Client: The target is the VRR-NUC domain-containing protein from Negativicoccus succinicivorans: MIDERDVERYLIKECEKRGWLCWKFVSPGRRGVPDRIVIRPGAVAFVEVKRKGGRVSPLQLRRIDELTRRGVAARVVKTKGDIDEMIREWESRDEV

The starting nanobody is: EVQLVESGGGLVQAGGSLRLSCVASGILSSANQMAWYRQPPGNERDWVATILYEDTAYADSVKGRFTVSRDNAKNTLYLQMNSLEPEDTATYYCWDASRFIWGQGTLVTVSS

Predicted structure:
């Protein structure tokens, strides 16, 4: 069973390969914010990491919605495959 | 370019039910966060419900009455609205948070 730390470690590694920052994100006094902020040239995205089969809480869904309503990318990934797909989407967008 | 088209709105008596649909012209997956918003006449667009993977969240004003769901095989998002009240009158919008795309909206009018 791949746990949440394995998924998170993969995200960090894939970001490092590309020279992207992948920092832990905390907002004191505000619960449910995404775990990571990924910074690449010209773009910022928040990423919530879950293990496969992990649930996204209603509060976490609200936080993601708050970000995306303001045009800020926010995603949830549960597997290495999810991360690969997300990065592929980001890299496709950057090429335009 | 992906487009979202809402349907299923109309005039309904208080206490009635409606099911709204939002059909996407592109592929929807469980990883796409989708939401319903509504804009009452003369007011701001308010959040109603969100779905991502199998997880959902609802505004307090609609909990227990509205249910969001999706059918990825049909690229369709649904909102089942039960026990409708006059304050539910609004234009309902589908929101794709992954692509930052709004639908055109479908009007729901609830009469007393």
């Amino acid at each position: 069973m791949i746990d949440e730390r394995d998924v998170e470690r993969y995200l960090i590694k894939e970001c490092e390969k590309r020279g992207w920052l992948c920092w832990k994100f905390v907002s004191p006094g505000r619960r449910g914010v995404p775990d990571r902020i990924v910074i690449r040239p010209g773009a910022v995205a928040f990423v919530e990491v879950k293990r496969k089969g992990g649930r996204v809480s209603p509060l976490q869904l609200r936080r993601i919605d708050e970000l995306t309503r303001r045009g800020v990318a926010a995603r949830v990934v549960k597997t290495k495959g999810d991360i690969d797909e997300m990065i592929r989407e980001w890299e496709s967008r950057d090429e335009v | 370019e992906v487009q979202l088209v809402e349907s299923g709105g109309g005039l309904v008596q208080a206490g009635g039910s409606l099911r709204l649909s939002c059909v996407a012209s592109g592929i929807l997956s469980s990883a796409n966060q989708m939401a319903w918003y509504r804009q009452p006449p003369g007011n701001e667009r308010d959040w109603v419900a969100t779905i991502l993977y199998e997880d959902t969240a609802y505004a307090d004003s609609v909990k227990g009455r509205f249910t969001v769901s999706r059918d990825n095989a049909k690229n369709t998002l649904y909102l089942q609205m039960n026990s409708l009240e006059p304050e539910d009158t609004a234009t309902y919008y589908c929101w794709d948070a992954s692509r930052f795309i709004w639908g055109q909206g479908t009007l729901v009018t609830v009469s007393s």

Consultant: Every structure and outcome here is computed, and none is measured.

Client: What does p.Leu52Asp do, numbering sequentially along the chain? This CDR2 leucine rests against target Leu61 and Val76.

Consultant: Predicted affinity decreases sharply, and the binder has no reliable placement. Burying a charge against two hydrophobic side chains is probably too costly. The starting sequence remains the baseline.

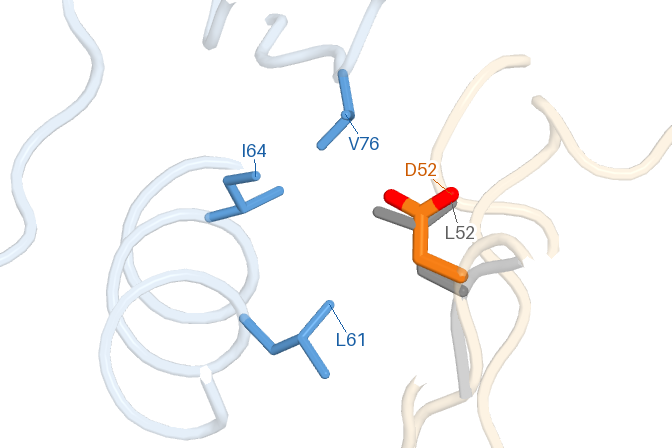
Position 52 for p.Leu52Asp, with the old side chain gray, the new one orange, and target Leu61, Ile64 and Val76 blue. Dashes in these pictures mark polar contacts in a single prediction; some don't hold up in repeat predictions, and the text doesn't count them.

Client: And p.Tyr53Val? The tyrosine lies against target Val76 and Lys78, and hydrogen-bonds to Asp82 and the Val76 backbone.

Consultant: Predicted affinity is essentially unchanged, so the baseline stays. Val53 makes no lasting contact, and binder Thr50 leaves target Leu61. The contacts don't explain why these losses are tolerated.

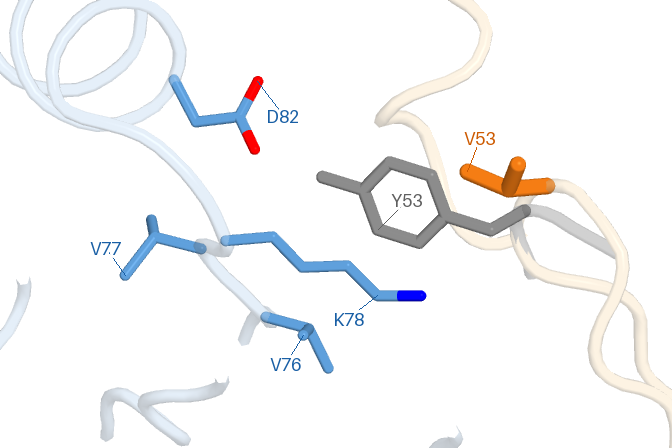
The p.Tyr53Val site with target Val76, Val77, Lys78 and Asp82.

Client: What about p.Leu52Phe/p.Phe100Lys? Leu52 meets target Leu61 and Val76, while Phe100 in CDR3 covers target Thr68, Gly71, Val72 and Ala73.

Consultant: There is a large decrease in predicted affinity, with no dependable pose, and neither mutation is kept. The ring may crowd the leucine's site, or lysine may suit its patch poorly; the pair doesn't tell us which.

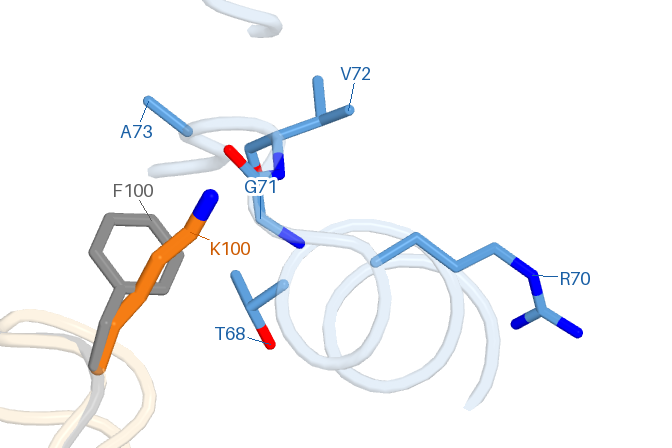
The p.Phe100Lys site, with the variant overlaid on the earlier pose, beside target Thr68 and Arg70 through Ala73.

Client: Asn32 in CDR1 has no persistent contact with the target. How does p.Asn32His fare?

Consultant: Predicted affinity increases, making this the baseline. His32 lies against target Glu89 and hydrogen-bonds to it. Binder Ser29 also gains a hydrogen bond to target Glu85, and binder Ser98 meets target Arg75. The longer side chain seems to bring a donor within reach of an acidic helix face.

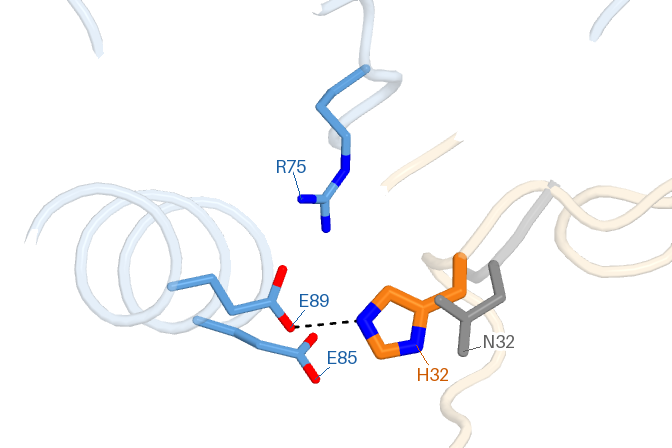
The p.Asn32His site with target Arg75, Glu85 and Glu89.

Client: Next is p.Ala97Ser/p.Phe100Arg, in CDR3. Ala97 touches target Thr68, and Phe100 spans Thr68 and Gly71 through Ala73.

Consultant: The pair increases predicted affinity and joins the baseline. Ser97 hydrogen-bonds to target Asp65 and Thr68. Arg100 covers the same patch as the ring, despite the like charge of target Arg93 nearby. The added hydroxyl plausibly helps, but neither mutation can take the credit alone.

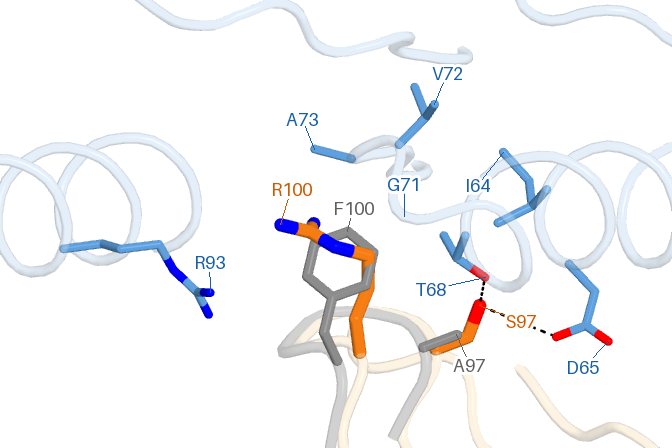
The p.Ala97Ser/p.Phe100Arg sites with target Ile64, Asp65, Thr68, Gly71 through Ala73, and Arg93.

Client: What of p.Ser29Tyr/p.Arg100Thr? Ser29 hydrogen-bonds to target Glu85, and Arg100 lies along the patch around target Gly71.

Consultant: Predicted affinity decreases, so both are dropped. Tyr29 leans on Glu85 without the hydrogen bond, and Thr100 only grazes target Thr68 and Arg93. Either loss could be responsible.

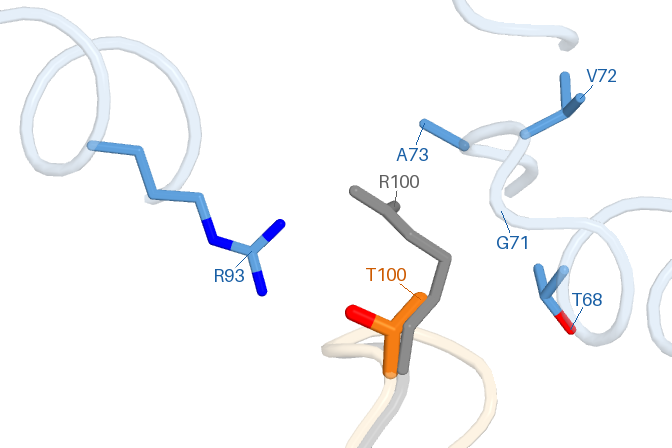
The p.Arg100Thr site with target Thr68, Gly71 through Ala73, and Arg93.

Client: Trp95 in CDR3 sits against target Thr68 and Arg69. What happens with p.Trp95Phe?

Consultant: Predicted affinity holds level, and the baseline keeps tryptophan. Phe95 touches both residues, so a smaller aromatic ring appears sufficient, even though binder Tyr37 loses its hydrogen bond to target Asp65.

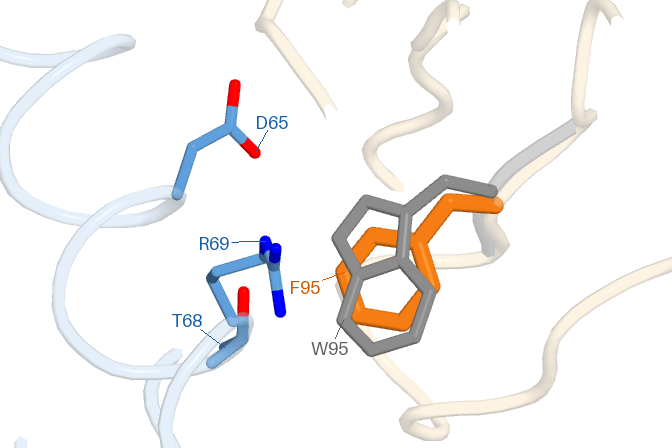
The p.Trp95Phe site with target Asp65, Thr68 and Arg69.

Client: And p.Arg100Thr alone, replacing the arginine that covers target Thr68 and Gly71 through Ala73?

Consultant: It leaves predicted affinity about the same and isn't adopted. Thr100 makes little contact, while the backbone of binder Arg99 gains a hydrogen bond to target Arg93. Removing charge repulsion may offset the lost coverage. This points to Tyr29 as the likelier problem in the preceding pair.

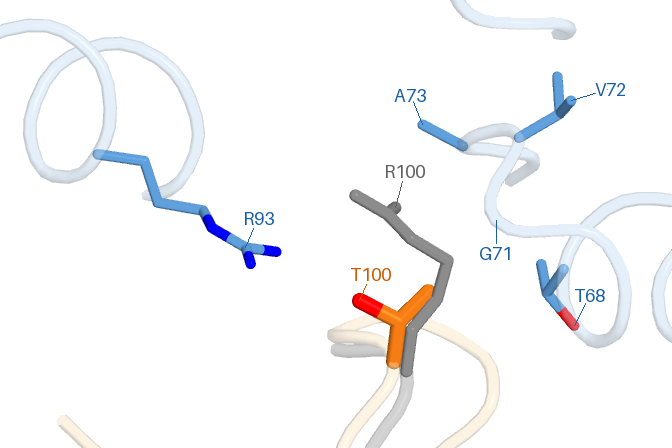
The single p.Arg100Thr mutation with target Thr68, Gly71 through Ala73, and Arg93.

Client: Ser98 in CDR3 touches target Arg75. Does p.Ser98Gln change things?

Consultant: Predicted affinity decreases, and serine stays. Gln98 hydrogen-bonds to the backbone of target Ala74, but binder Ser29, His32 and Tyr37 lose their bonds to target Glu85, Glu89 and Asp65. Fitting the longer side chain may shift the binder, trading several interactions for one.

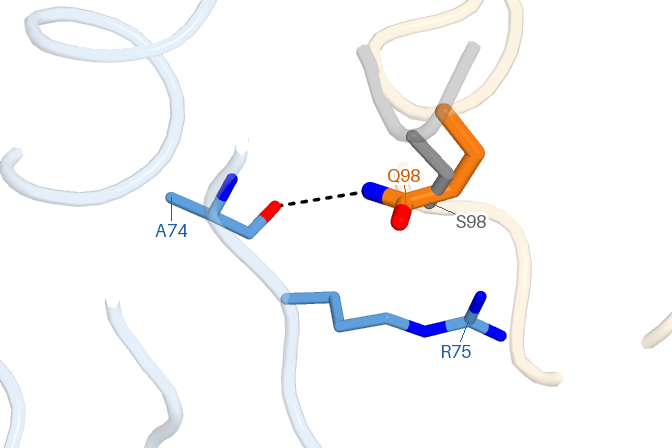
The p.Ser98Gln site with target Ala74 and Arg75.

Client: What about p.Asp55Tyr in CDR2? The aspartate nestles against target Arg55 and Val56, forming a salt bridge with the first and a hydrogen bond to the backbone of the second.

Consultant: This design decreases predicted affinity and is set aside. Tyr55 touches both residues but makes neither polar interaction. That target loop seems to need the carboxylate more than extra surface.

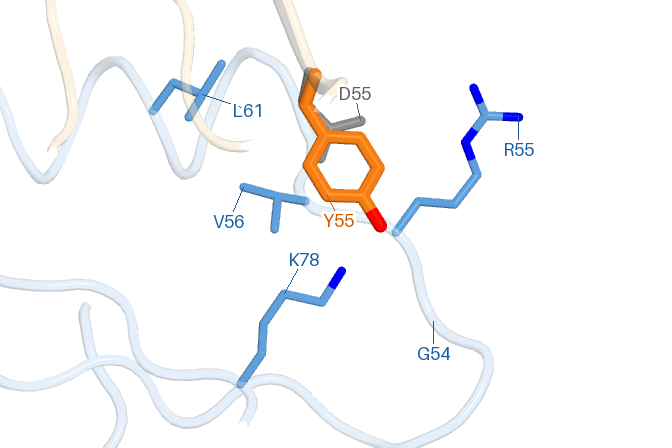
The p.Asp55Tyr site with target Gly54, Arg55, Val56, Leu61 and Lys78.

Client: Also in CDR2, Ala57 contacts target Pro58. How about p.Ala57Pro?

Consultant: There is no appreciable change in predicted affinity, so the baseline stands. Pro57 reaches target Leu61 as well as Pro58, but binder Trp47 loses target Arg62, and binder Leu52 loses target Val56. Gains and losses may cancel.

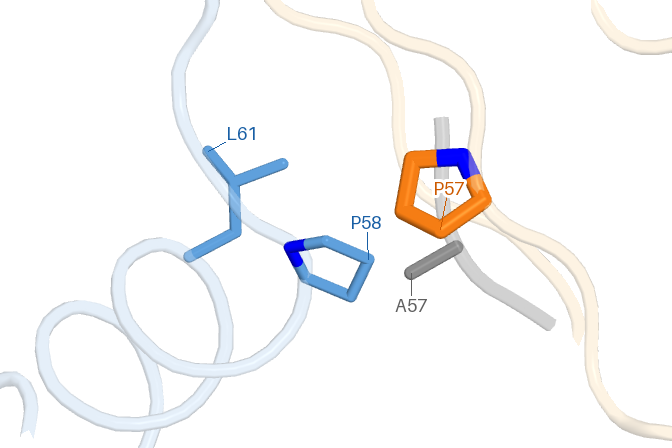
The p.Ala57Pro site with target Pro58 and Leu61.

Client: His32 hydrogen-bonds to target Glu89. What does p.His32Arg do?

Consultant: Predicted affinity stays much as it is, and histidine remains. Arg32 forms salt bridges with target Glu85 and Glu89, but approaches the positive target Arg75, and binder Ser29 loses its bond to Glu85. Those costs probably absorb the benefit.

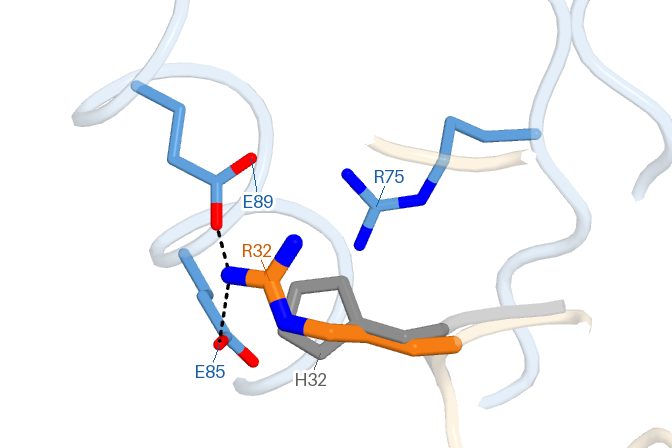
The p.His32Arg site with target Arg75, Glu85 and Glu89.

Client: And p.Ala57Asp, at the alanine beside target Pro58?

Consultant: An increase in predicted affinity carries it into the baseline. Asp57 still touches Pro58. Elsewhere, binder Tyr37 gains a hydrogen bond to target Arg69 and binder Tyr53 regains side-chain contact with target Val76, while binder Trp47 leaves target Arg62. A negative charge may suit this arginine-rich region, but Asp57 forms no salt bridge, so its own contacts don't explain the gain.

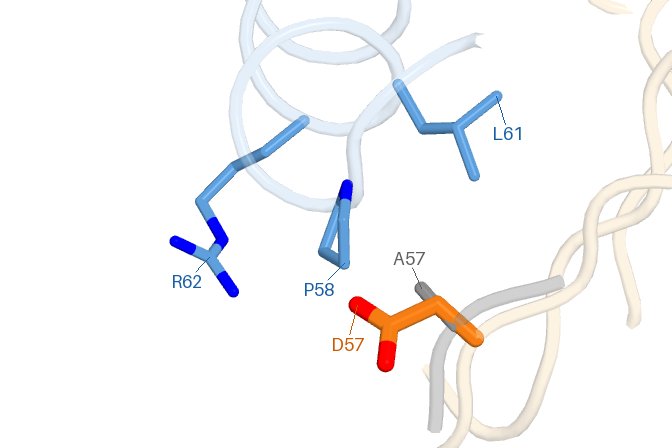
The p.Ala57Asp site with target Pro58, Leu61 and Arg62.

Client: What follows from p.Ser29Val, at the CDR1 serine that hydrogen-bonds to target Glu85?

Consultant: Predicted affinity decreases steeply, and the mutation is discarded. Val29 holds no stable contact. Binder Tyr37 loses its bonds to target Asp65 and Arg69, and binder Tyr53 its bond to the target Val76 backbone. Together with the tyrosine variant, this suggests that a small hydroxyl side chain here helps seat the whole binder.

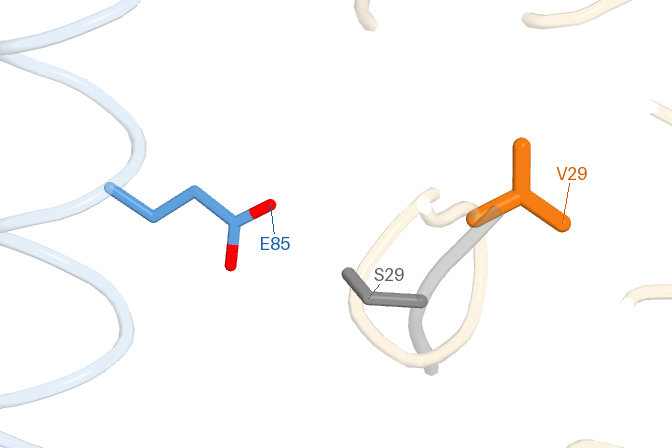
The p.Ser29Val site with target Glu85.

Client: Take p.Glu54Leu/p.Arg100Asn. Glu54 in CDR2 only brushes target Lys78, and Arg100 covers the patch around target Gly71.

Consultant: Together they decrease predicted affinity, so neither is kept. Neither new side chain engages the target consistently, and binder Ser97 loses its bond to target Thr68. Threonine is tolerated at 100 with little contact, so losing the acid near Lys78 may matter, but the two effects can't be separated.

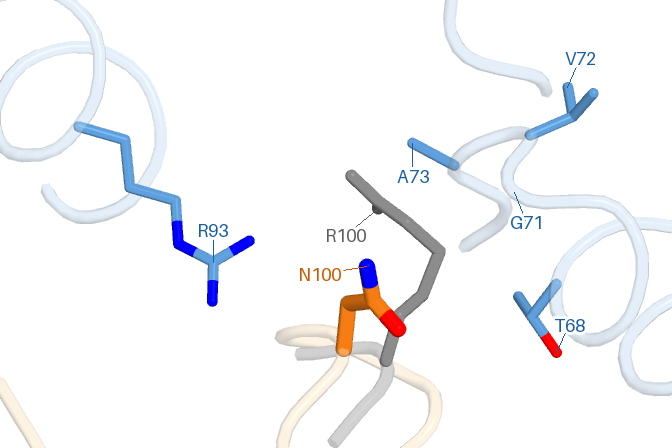
The p.Arg100Asn site with target Thr68, Gly71 through Ala73, and Arg93.

Client: Ser97 hydrogen-bonds to target Thr68. What about p.Ser97Arg?

Consultant: The decrease in predicted affinity is large, and serine stays. Arg97 forms a salt bridge with target Asp65, but binder Gln33 and Thr50 lose interactions with target Leu61. This position against the helix probably has room for alanine or serine, and too little for arginine.

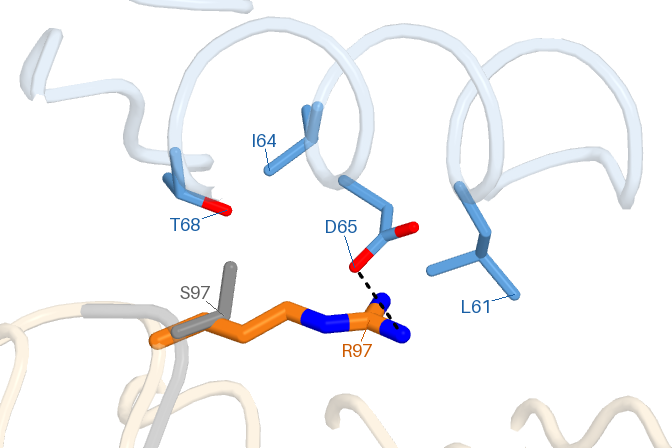
The p.Ser97Arg site with target Leu61, Ile64, Asp65 and Thr68.

Client: And p.Tyr53Asn? The tyrosine now lies against target Val76, Lys78 and Asp82, hydrogen-bonding to Asp82 and the backbones of the other two.

Consultant: Predicted affinity decreases, leaving the baseline as it is. Asn53 just skims Lys78, and binder Tyr37 loses its bonds to target Asp65 and Arg69. Valine also gives up the tyrosine's contacts, yet is tolerated in the starting design. This baseline may rely more on the tyrosine, or asparagine may suit the loop less well.

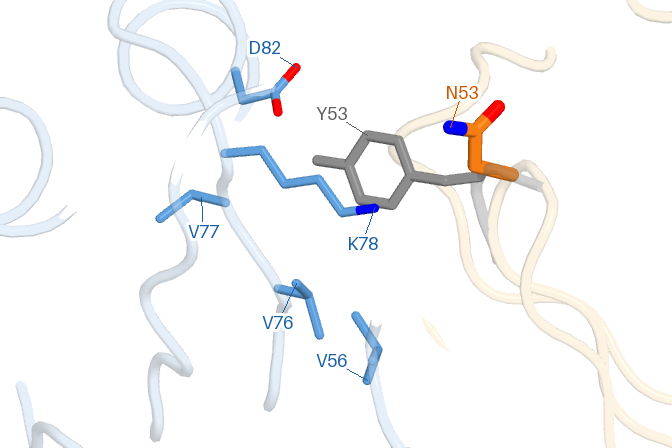
The p.Tyr53Asn site with target Val56, Val76, Val77, Lys78 and Asp82.

Client: Which design is best overall?

Consultant: The one carrying p.Asn32His/p.Ala57Asp/p.Ala97Ser/p.Phe100Arg, with a confidently modelled interface and a large increase in predicted affinity over the start: EVQLVESGGGLVQAGGSLRLSCVASGILSSAHQMAWYRQPPGNERDWVATILYEDTDYADSVKGRFTVSRDNAKNTLYLQMNSLEPEDTATYYCWDSSRRIWGQGTLVTVSS

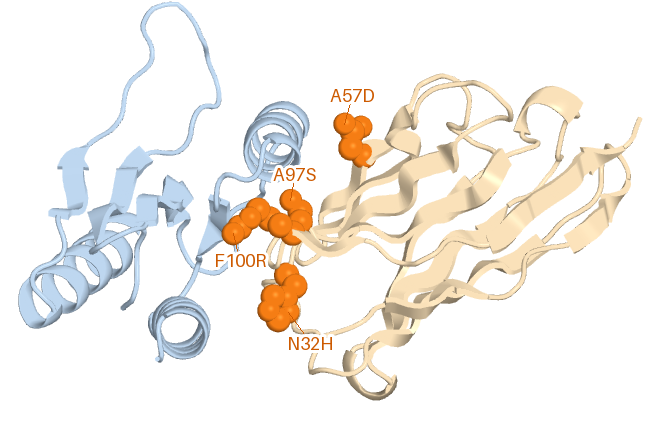
The final complex, with the target pale blue, the binder pale orange and the changed side chains as orange spheres.

Client: So what does this target want from a binder?

Consultant: The predictions favor a hydrophobic contact surrounded by well-fitted polar ones. In CDR2, they favor Leu52 against target Leu61 and Val76, Tyr53 reaching target Asp82, Asp55 paired with target Arg55, and aspartate at 57. In CDR1, they favor hydrogen-bond donors facing the acidic helix: Ser29 for target Glu85, and histidine, or equally arginine, at 32 for Glu89.

In CDR3, they favor an aromatic ring at 95 against target Thr68 and Arg69, a stretch that framework Tyr37 also holds, and small serines at 97 and 98. Position 100 accepts arginine or threonine.

They disfavor aspartate at 52, asparagine at 53, tyrosine at 55, valine and probably tyrosine at 29, and long side chains at 97 or 98, where a new salt bridge or hydrogen bond comes at the expense of contacts elsewhere.